Interviewer: A proline sits in a loop just ahead of an alanine-rich helix on this target, a LuxR family transcriptional regulator from Rhodococcus. Its binding partner here is a designed, 77-residue helical minibinder.

The target sequence is MTTASLDHLRPPQIHAVPGQAHPMARGLRRPHLSPREIEVLLHWLRCDSKNEVAAGLFLSIGTVNTHLARIRTKYRDVGRSAPTKAALVARAVQDGLIELHEL

The starting binder is MSEEERRLVREEVALVRDLLEEIDRRLGPEETRRVARYLLRVVRNEEPDSEALRVLKAELDRLIADFLREFGREHGQ

In silico complex, binder last:
């Protein structure tokens, strides 16, 4: 029964207001990720393998790897390296690209 | 492993620690354990291709596992 959770499902007032640059990352430089890079990143965070990302986005494995490498480079270039998937999760949450409940 | 690589490892470990502490502060222990279990699975599925990434994976595994052990204990004991 999920009735009690409805009272606590109000729009998140403690989360980023639309238009805020960095809900958990005040003052941090944000990489300029393209819409396609964001799409690949979010799929990667929700999948256990790059094969799943490739299948879900109709991309080759090589193309998925190219996008992930570019994402990591863009984070490194702004001083926020993310060489592991766990670090990418943290960066994506910091930057408001994914919500905690979506993990 | 260079001093620069060692510094980067410490920074990434701190990044993950800060995330888990923020979640605990904002959402409490149940959500923190859920996210920590997700992150531990993510870390354990990593296949590192360098010494620095191998060290980072080991440090993250230890951090997250320690976090889960600490929050797995009953606080009323």
């Amino acid at each position: 029964m999920t009735t009690a959770s409805l009272d606590h499902l109000r729009p998140p007032q403690i989360h980023a207001v639309p238009g805020q640059a960095h809900p958990m990352a005040r003052g941090l430089r944000r990489p300029h990720l393209s819409p396609r890079e964001i799409e690949v990143l979010l799929h990667w965070l929700r999948c256990d393998s790059k094969n799943e990302v490739a299948a879900g986005l109709f991309l080759s494995i090589g193309t998925v790897n190219t996008h992930l490498a570019r994402i990591r480079t863009k984070y490194r270039d702004v001083g926020r390296s993310a060489p592991t998937k766990a670090a990418l999760v943290a960066r994506a949450v910091q930057d408001g690209l994914i919500e905690l409940h979506e993990l | 492993m260079s001093e620069e690589e060692r510094r980067l490892v410490r920074e990434e470990v701190a990044l993950v620690r800060d995330l888990l502490e923020e979640i605990d502060r904002r959402l409490g222990p149940e959500e923190t354990r859920r996210v920590a279990r997700y992150l531990l699975r993510v870390v354990r599925n990593e296949e590192p291709d360098s010494e620095a990434l191998r060290v980072l994976k080991a440090e993250l595994d230890r951090l997250i596992a320690d976090f889960l052990r600490e929050f797995g204990r009953e606080h009323g004991q």

How does the binder meet that proline?

Designer: Binder E12 and L53 both lie against it, at target P83. The binder's first two helices cover the neighboring target helix and reach L100 and L103 near the chain's end. All structures and binding effects here are computed, and none has been tested experimentally. Each variant is compared with the parent, the best design so far.

Interviewer: What does R26->S do in the binder's first helix?

Designer: It is predicted to be harmless. Arginine only grazes target M24, as does serine. Elsewhere, binder V35 gains target L100, while E12 leaves the proline and R34 loses its hydrogen bonds to the target backbone. With no net gain, the parent stays.

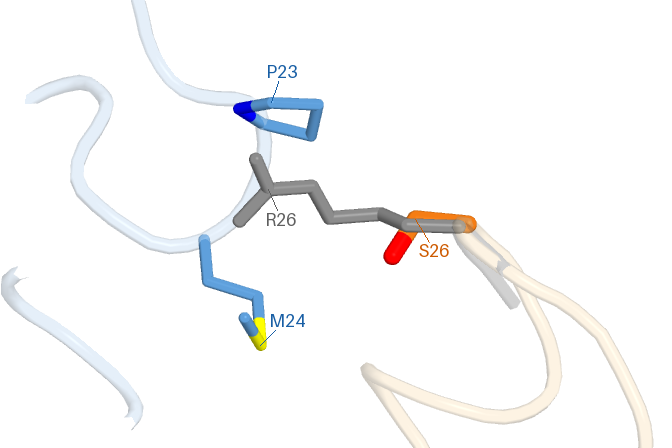
R26->S near target P23 and M24, with the old side chain gray, the new one orange and target residues blue. In every panel, a dashed line is a polar contact in that particular model; some don't hold up in repeat predictions, and the text doesn't count them.

Interviewer: And V35->Y, in the second helix?

Designer: Predicted binding is weaker. Valine just brushes target L103, whereas tyrosine presses against V89, L100 and L103. The added contact doesn't explain the loss, though a large ring with a polar tip may fit poorly among these aliphatic side chains. Valine stays.

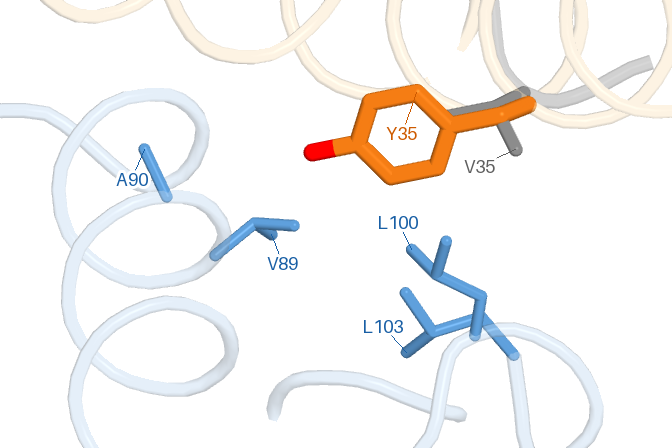
V35->Y with target V89, A90, L100 and L103.

Interviewer: How does I23->Y fare in the first helix?

Designer: Predicted binding is about the same. Isoleucine rests on target L100. Tyrosine keeps that contact, reaches V93, and hydrogen-bonds to E99 and the L100 backbone. But the binder shifts, gaining some contacts while its L39 and L56 lose target A86 and T84. The changes may cancel, and isoleucine is retained.

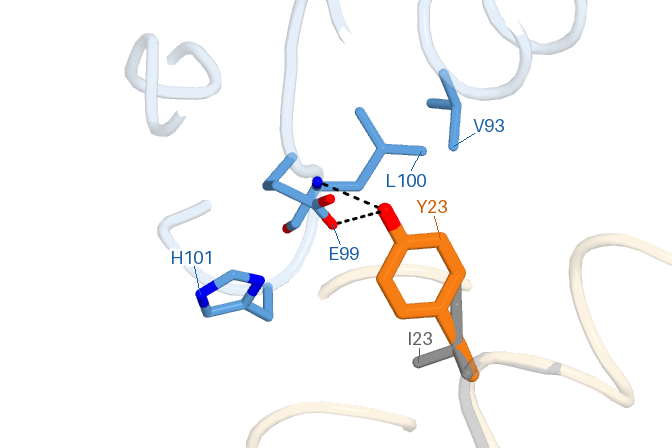
I23->Y with target V93, E99, L100 and H101.

Interviewer: What about L56->F, in the third helix?

Designer: That substitution is predicted to be harmless. Leucine touches target T84, and phenylalanine extends to P83 as well. Aromatic rings often sit well against proline, but this one brings no clear advantage and isn't kept.

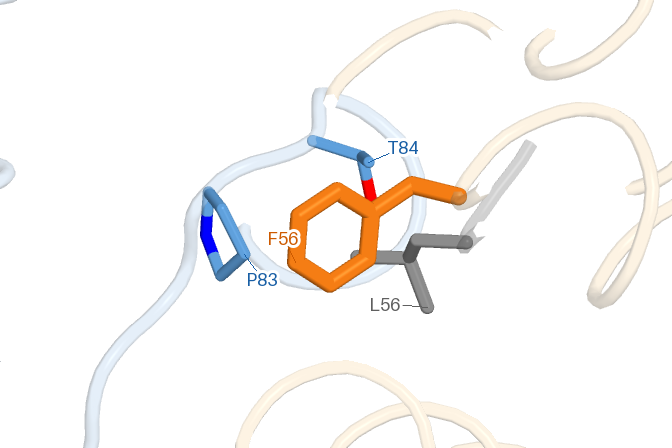
L56->F with target P83 and T84.

Interviewer: And L60->M, a turn further along?

Designer: It leaves predicted binding essentially unchanged. Leucine skims target T84 and A86, and methionine skims only A86. So marginal a contact probably leaves little to gain or lose.

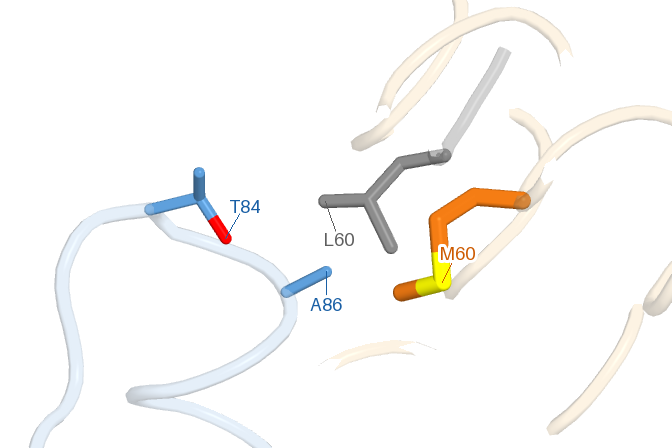
L60->M with target T84 and A86.

Interviewer: What happens with L56->Y?

Designer: The prediction is level with the parent. Like phenylalanine, tyrosine adds target P83 to leucine's contact with T84, and binder L53 also settles against T84. The hydroxyl finds no hydrogen bond on the target. The position seems to accept either ring without rewarding it, so leucine remains.

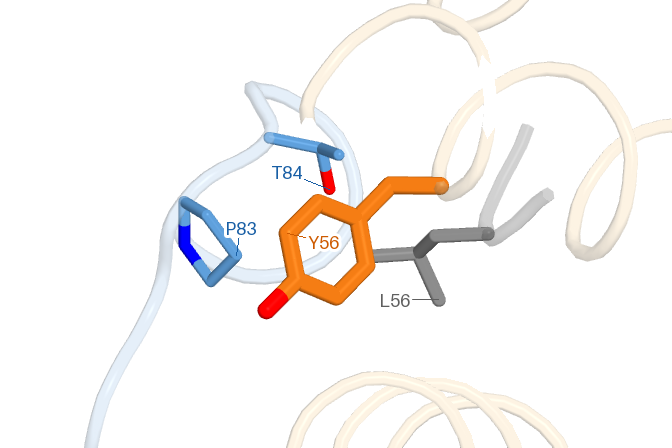
L56->Y with target P83 and T84.

Interviewer: What does G72->N do, near the binder's C-terminus?

Designer: It is predicted to be helpful, and this variant becomes the parent. Neither residue has a stable contact with the target, so the effect is presumably indirect, perhaps through the third helix's conformation. Binder L27 gains target L100, and binder R34 now leans on H101 and L103 but loses its L103 backbone bond. Binder E12 and I23 let go of target P83 and L100. These exchanges don't clearly explain the gain.

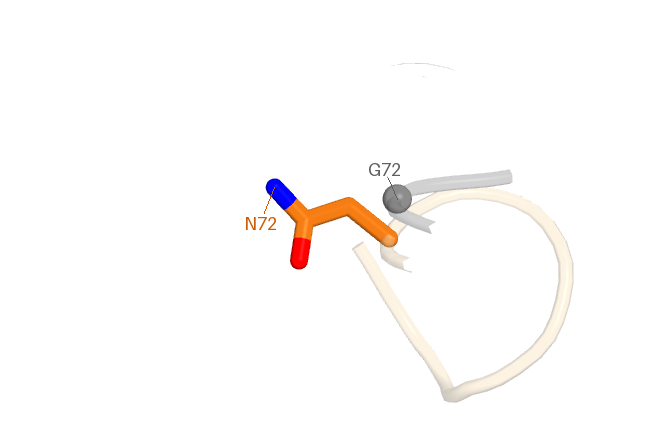
G72->N, with no target residue close enough to be drawn.

Interviewer: On that parent, how does Y38->T do in the second helix?

Designer: Predicted binding holds steady. Tyrosine hydrogen-bonds to the backbone of target L45 and lies against V89 and L103. The much shorter threonine keeps only L103. Binder E31 picks up target L100, while V42 loses target V89. Tyrosine stays, but it appears less essential than its contacts suggest.

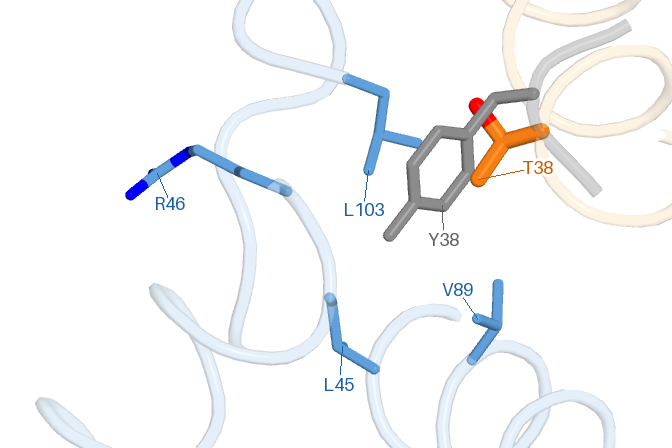
Y38->T with target L45, R46, V89 and L103.

Interviewer: And L53->M, in the third helix?

Designer: The swap is predicted to be harmless. In this parent, leucine has only a glancing contact with target T84, and methionine does the same. Two similarly sized hydrophobic residues seem interchangeable here, and the parent stands.

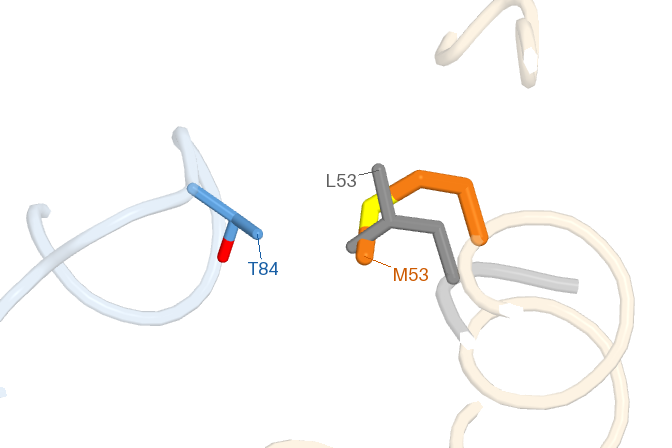
L53->M with target T84.

Interviewer: What comes of R34->M, in the second helix?

Designer: There is no real change in predicted binding. Arginine hydrogen-bonds to the backbone of target H101 and rests against H101 and L103, while methionine makes no lasting contact. The binder shifts: its E12 regains the proline, and I23 and R26 meet target L100, though V35, L39 and V42 lose contacts. That rearrangement may compensate. Arginine is kept.

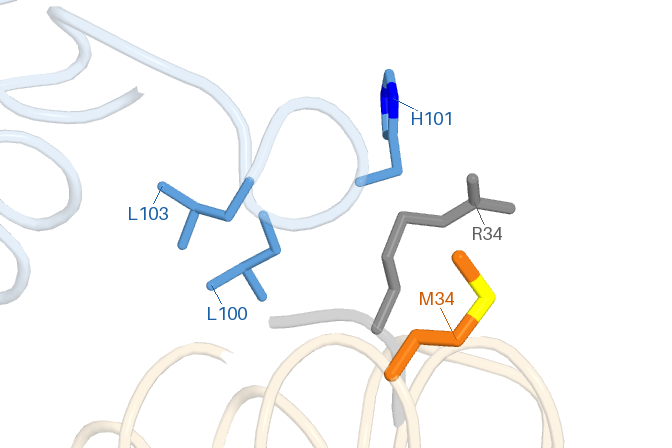
R34->M with target L100, H101 and L103.

Interviewer: How about E12->Q, in the first helix?

Designer: Predicted binding is stronger, making this the new parent. Glutamate hydrogen-bonds to target T84 and touches T84 and A87. Glutamine instead lies against P83 and hydrogen-bonds to the S81 backbone. Its neutral amide can donate a hydrogen bond as well as accept one, which may suit this loop better than a carboxylate. The pose also shifts, with binder R26 reaching target L100, R34 bonding to the L103 backbone, and V35 moving from L100 to L103. The benefit may therefore not be wholly local.

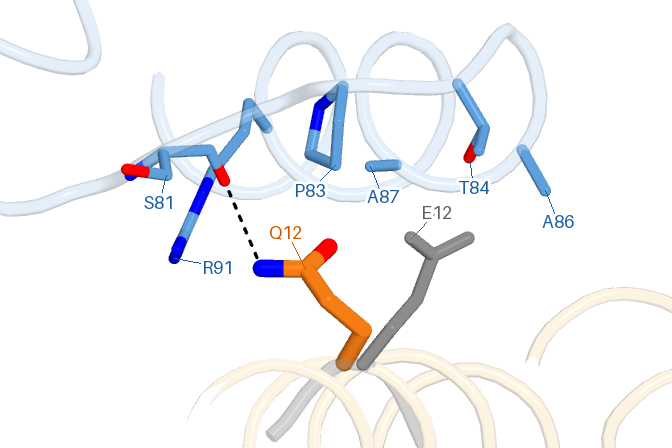
E12->Q with target S81, P83, T84 and A87.

Interviewer: What about E46->M, in the loop after the second helix?

Designer: It is predicted to be harmless, and it isn't adopted. Glutamate lies against target T84 and hydrogen-bonds to the K85 backbone. Methionine loses that bond and hardly reaches T84. Perhaps the bond only repays the cost of taking a charged group out of water.

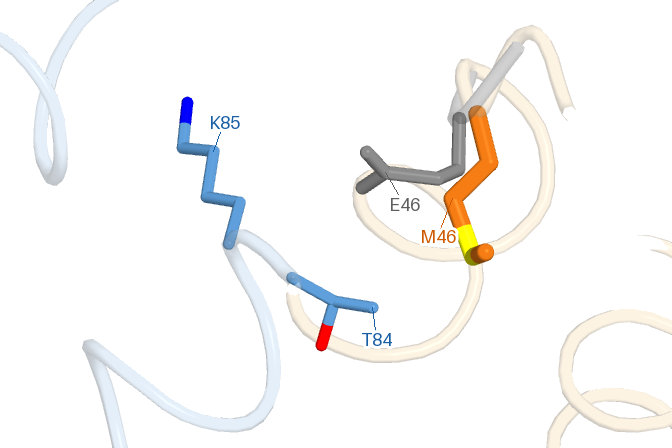
E46->M with target T84 and K85.

Interviewer: And L27->D, in the loop after the first helix?

Designer: Predicted binding is far weaker. Leucine nestles against target L100 and H101. Aspartate holds no steady contact, and the binder takes up a different pose. A short, charged side chain is a poor partner for the target's leucine, so the substitution probably removes a hydrophobic anchor. The parent keeps L27.

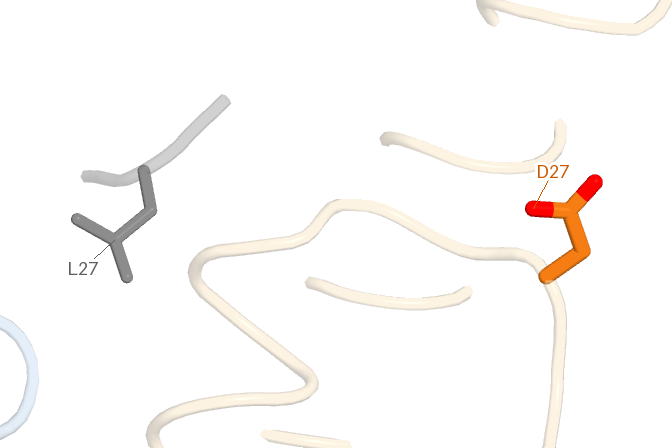
L27->D, with no target residue close enough to be drawn.

Interviewer: How does L15->M fare in the first helix?

Designer: It is predicted to be harmful. Leucine covers target A87, A90 and R91, and methionine keeps them all and adds Q94. The contacts alone don't account for the drop. A branched leucine may fit over these small alanines more snugly than a flexible methionine, and it stays.

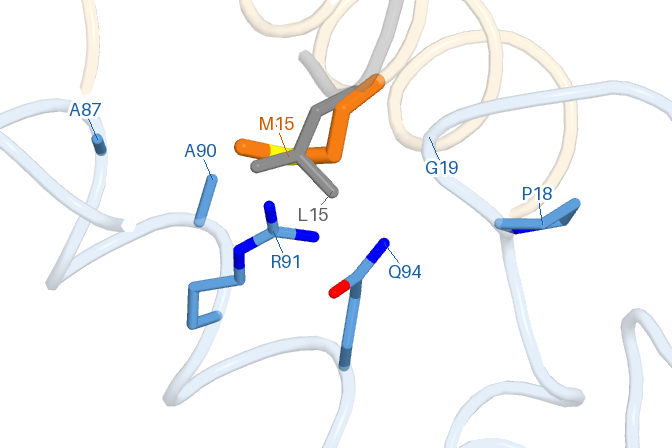
L15->M with target A87, A90, R91 and Q94.

Interviewer: And L19->V, a turn along that helix?

Designer: This variant has weaker predicted binding and is set aside. Both residues touch target A90 and V93, but valine is shorter and less favorable in a helix, so it may fill the space less well. Binder L15 gains target Q94, while R26 and V35 lose target L100 and L103.

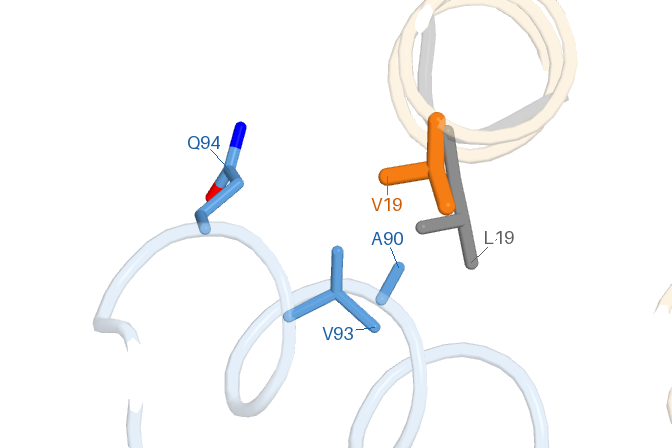
L19->V with target A90, V93 and Q94.

Interviewer: What does L53->M do now that the parent has Q12?

Designer: Predicted binding again stays about the same. Leucine now sits against target P83, and methionine takes over that contact. Either seems to provide enough nonpolar surface for the proline, so the parent is unchanged.

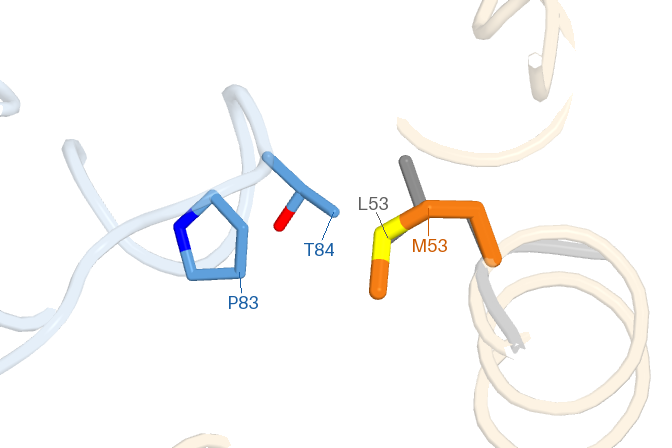
L53->M with target P83 and T84.

Interviewer: Which design comes out best overall?

Designer: The one carrying E12->Q/G72->N. Its predicted binding is far stronger than the starting binder's, and its interface is modeled with confidence.

Its sequence is MSEEERRLVREQVALVRDLLEEIDRRLGPEETRRVARYLLRVVRNEEPDSEALRVLKAELDRLIADFLREFNREHGQ

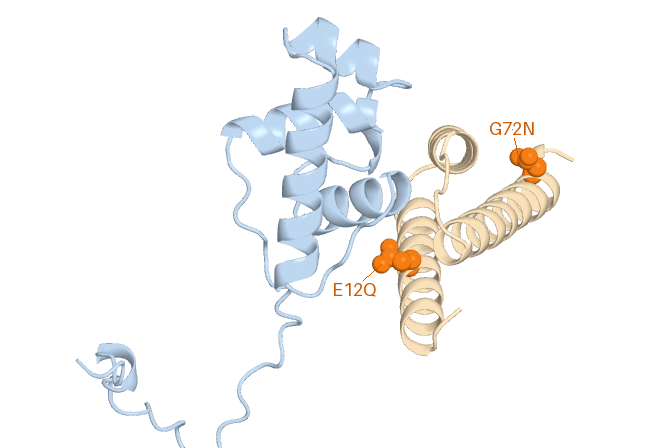
The final complex, with the target pale blue, the binder pale orange and the side chains at positions 12 and 72 as orange spheres.

Interviewer: So what does this target want from a binder?

Designer: The predictions favor a well-fitted hydrophobic core: binder L15 and L19 over target A87, A90 and V93, and binder L27 against target L100 and H101. Beside target S81 and P83, they favor glutamine over glutamate at binder position 12. They also prefer asparagine to glycine at 72, away from the interface.

Binder R34, Y38 and E46 hydrogen-bond to the target backbone, yet each can be replaced singly at little predicted cost. Binder E11 and R41 form modeled salt bridges with target R91 and D48, but no variant probes them. Binder positions 53, 56 and 60 accept the other largely hydrophobic residues tried.

The predictions argue against aspartate at binder position 27, tyrosine at 35, methionine at 15 and valine at 19. On this surface, they seem to reward the fit of a side chain more than the number of residues it touches.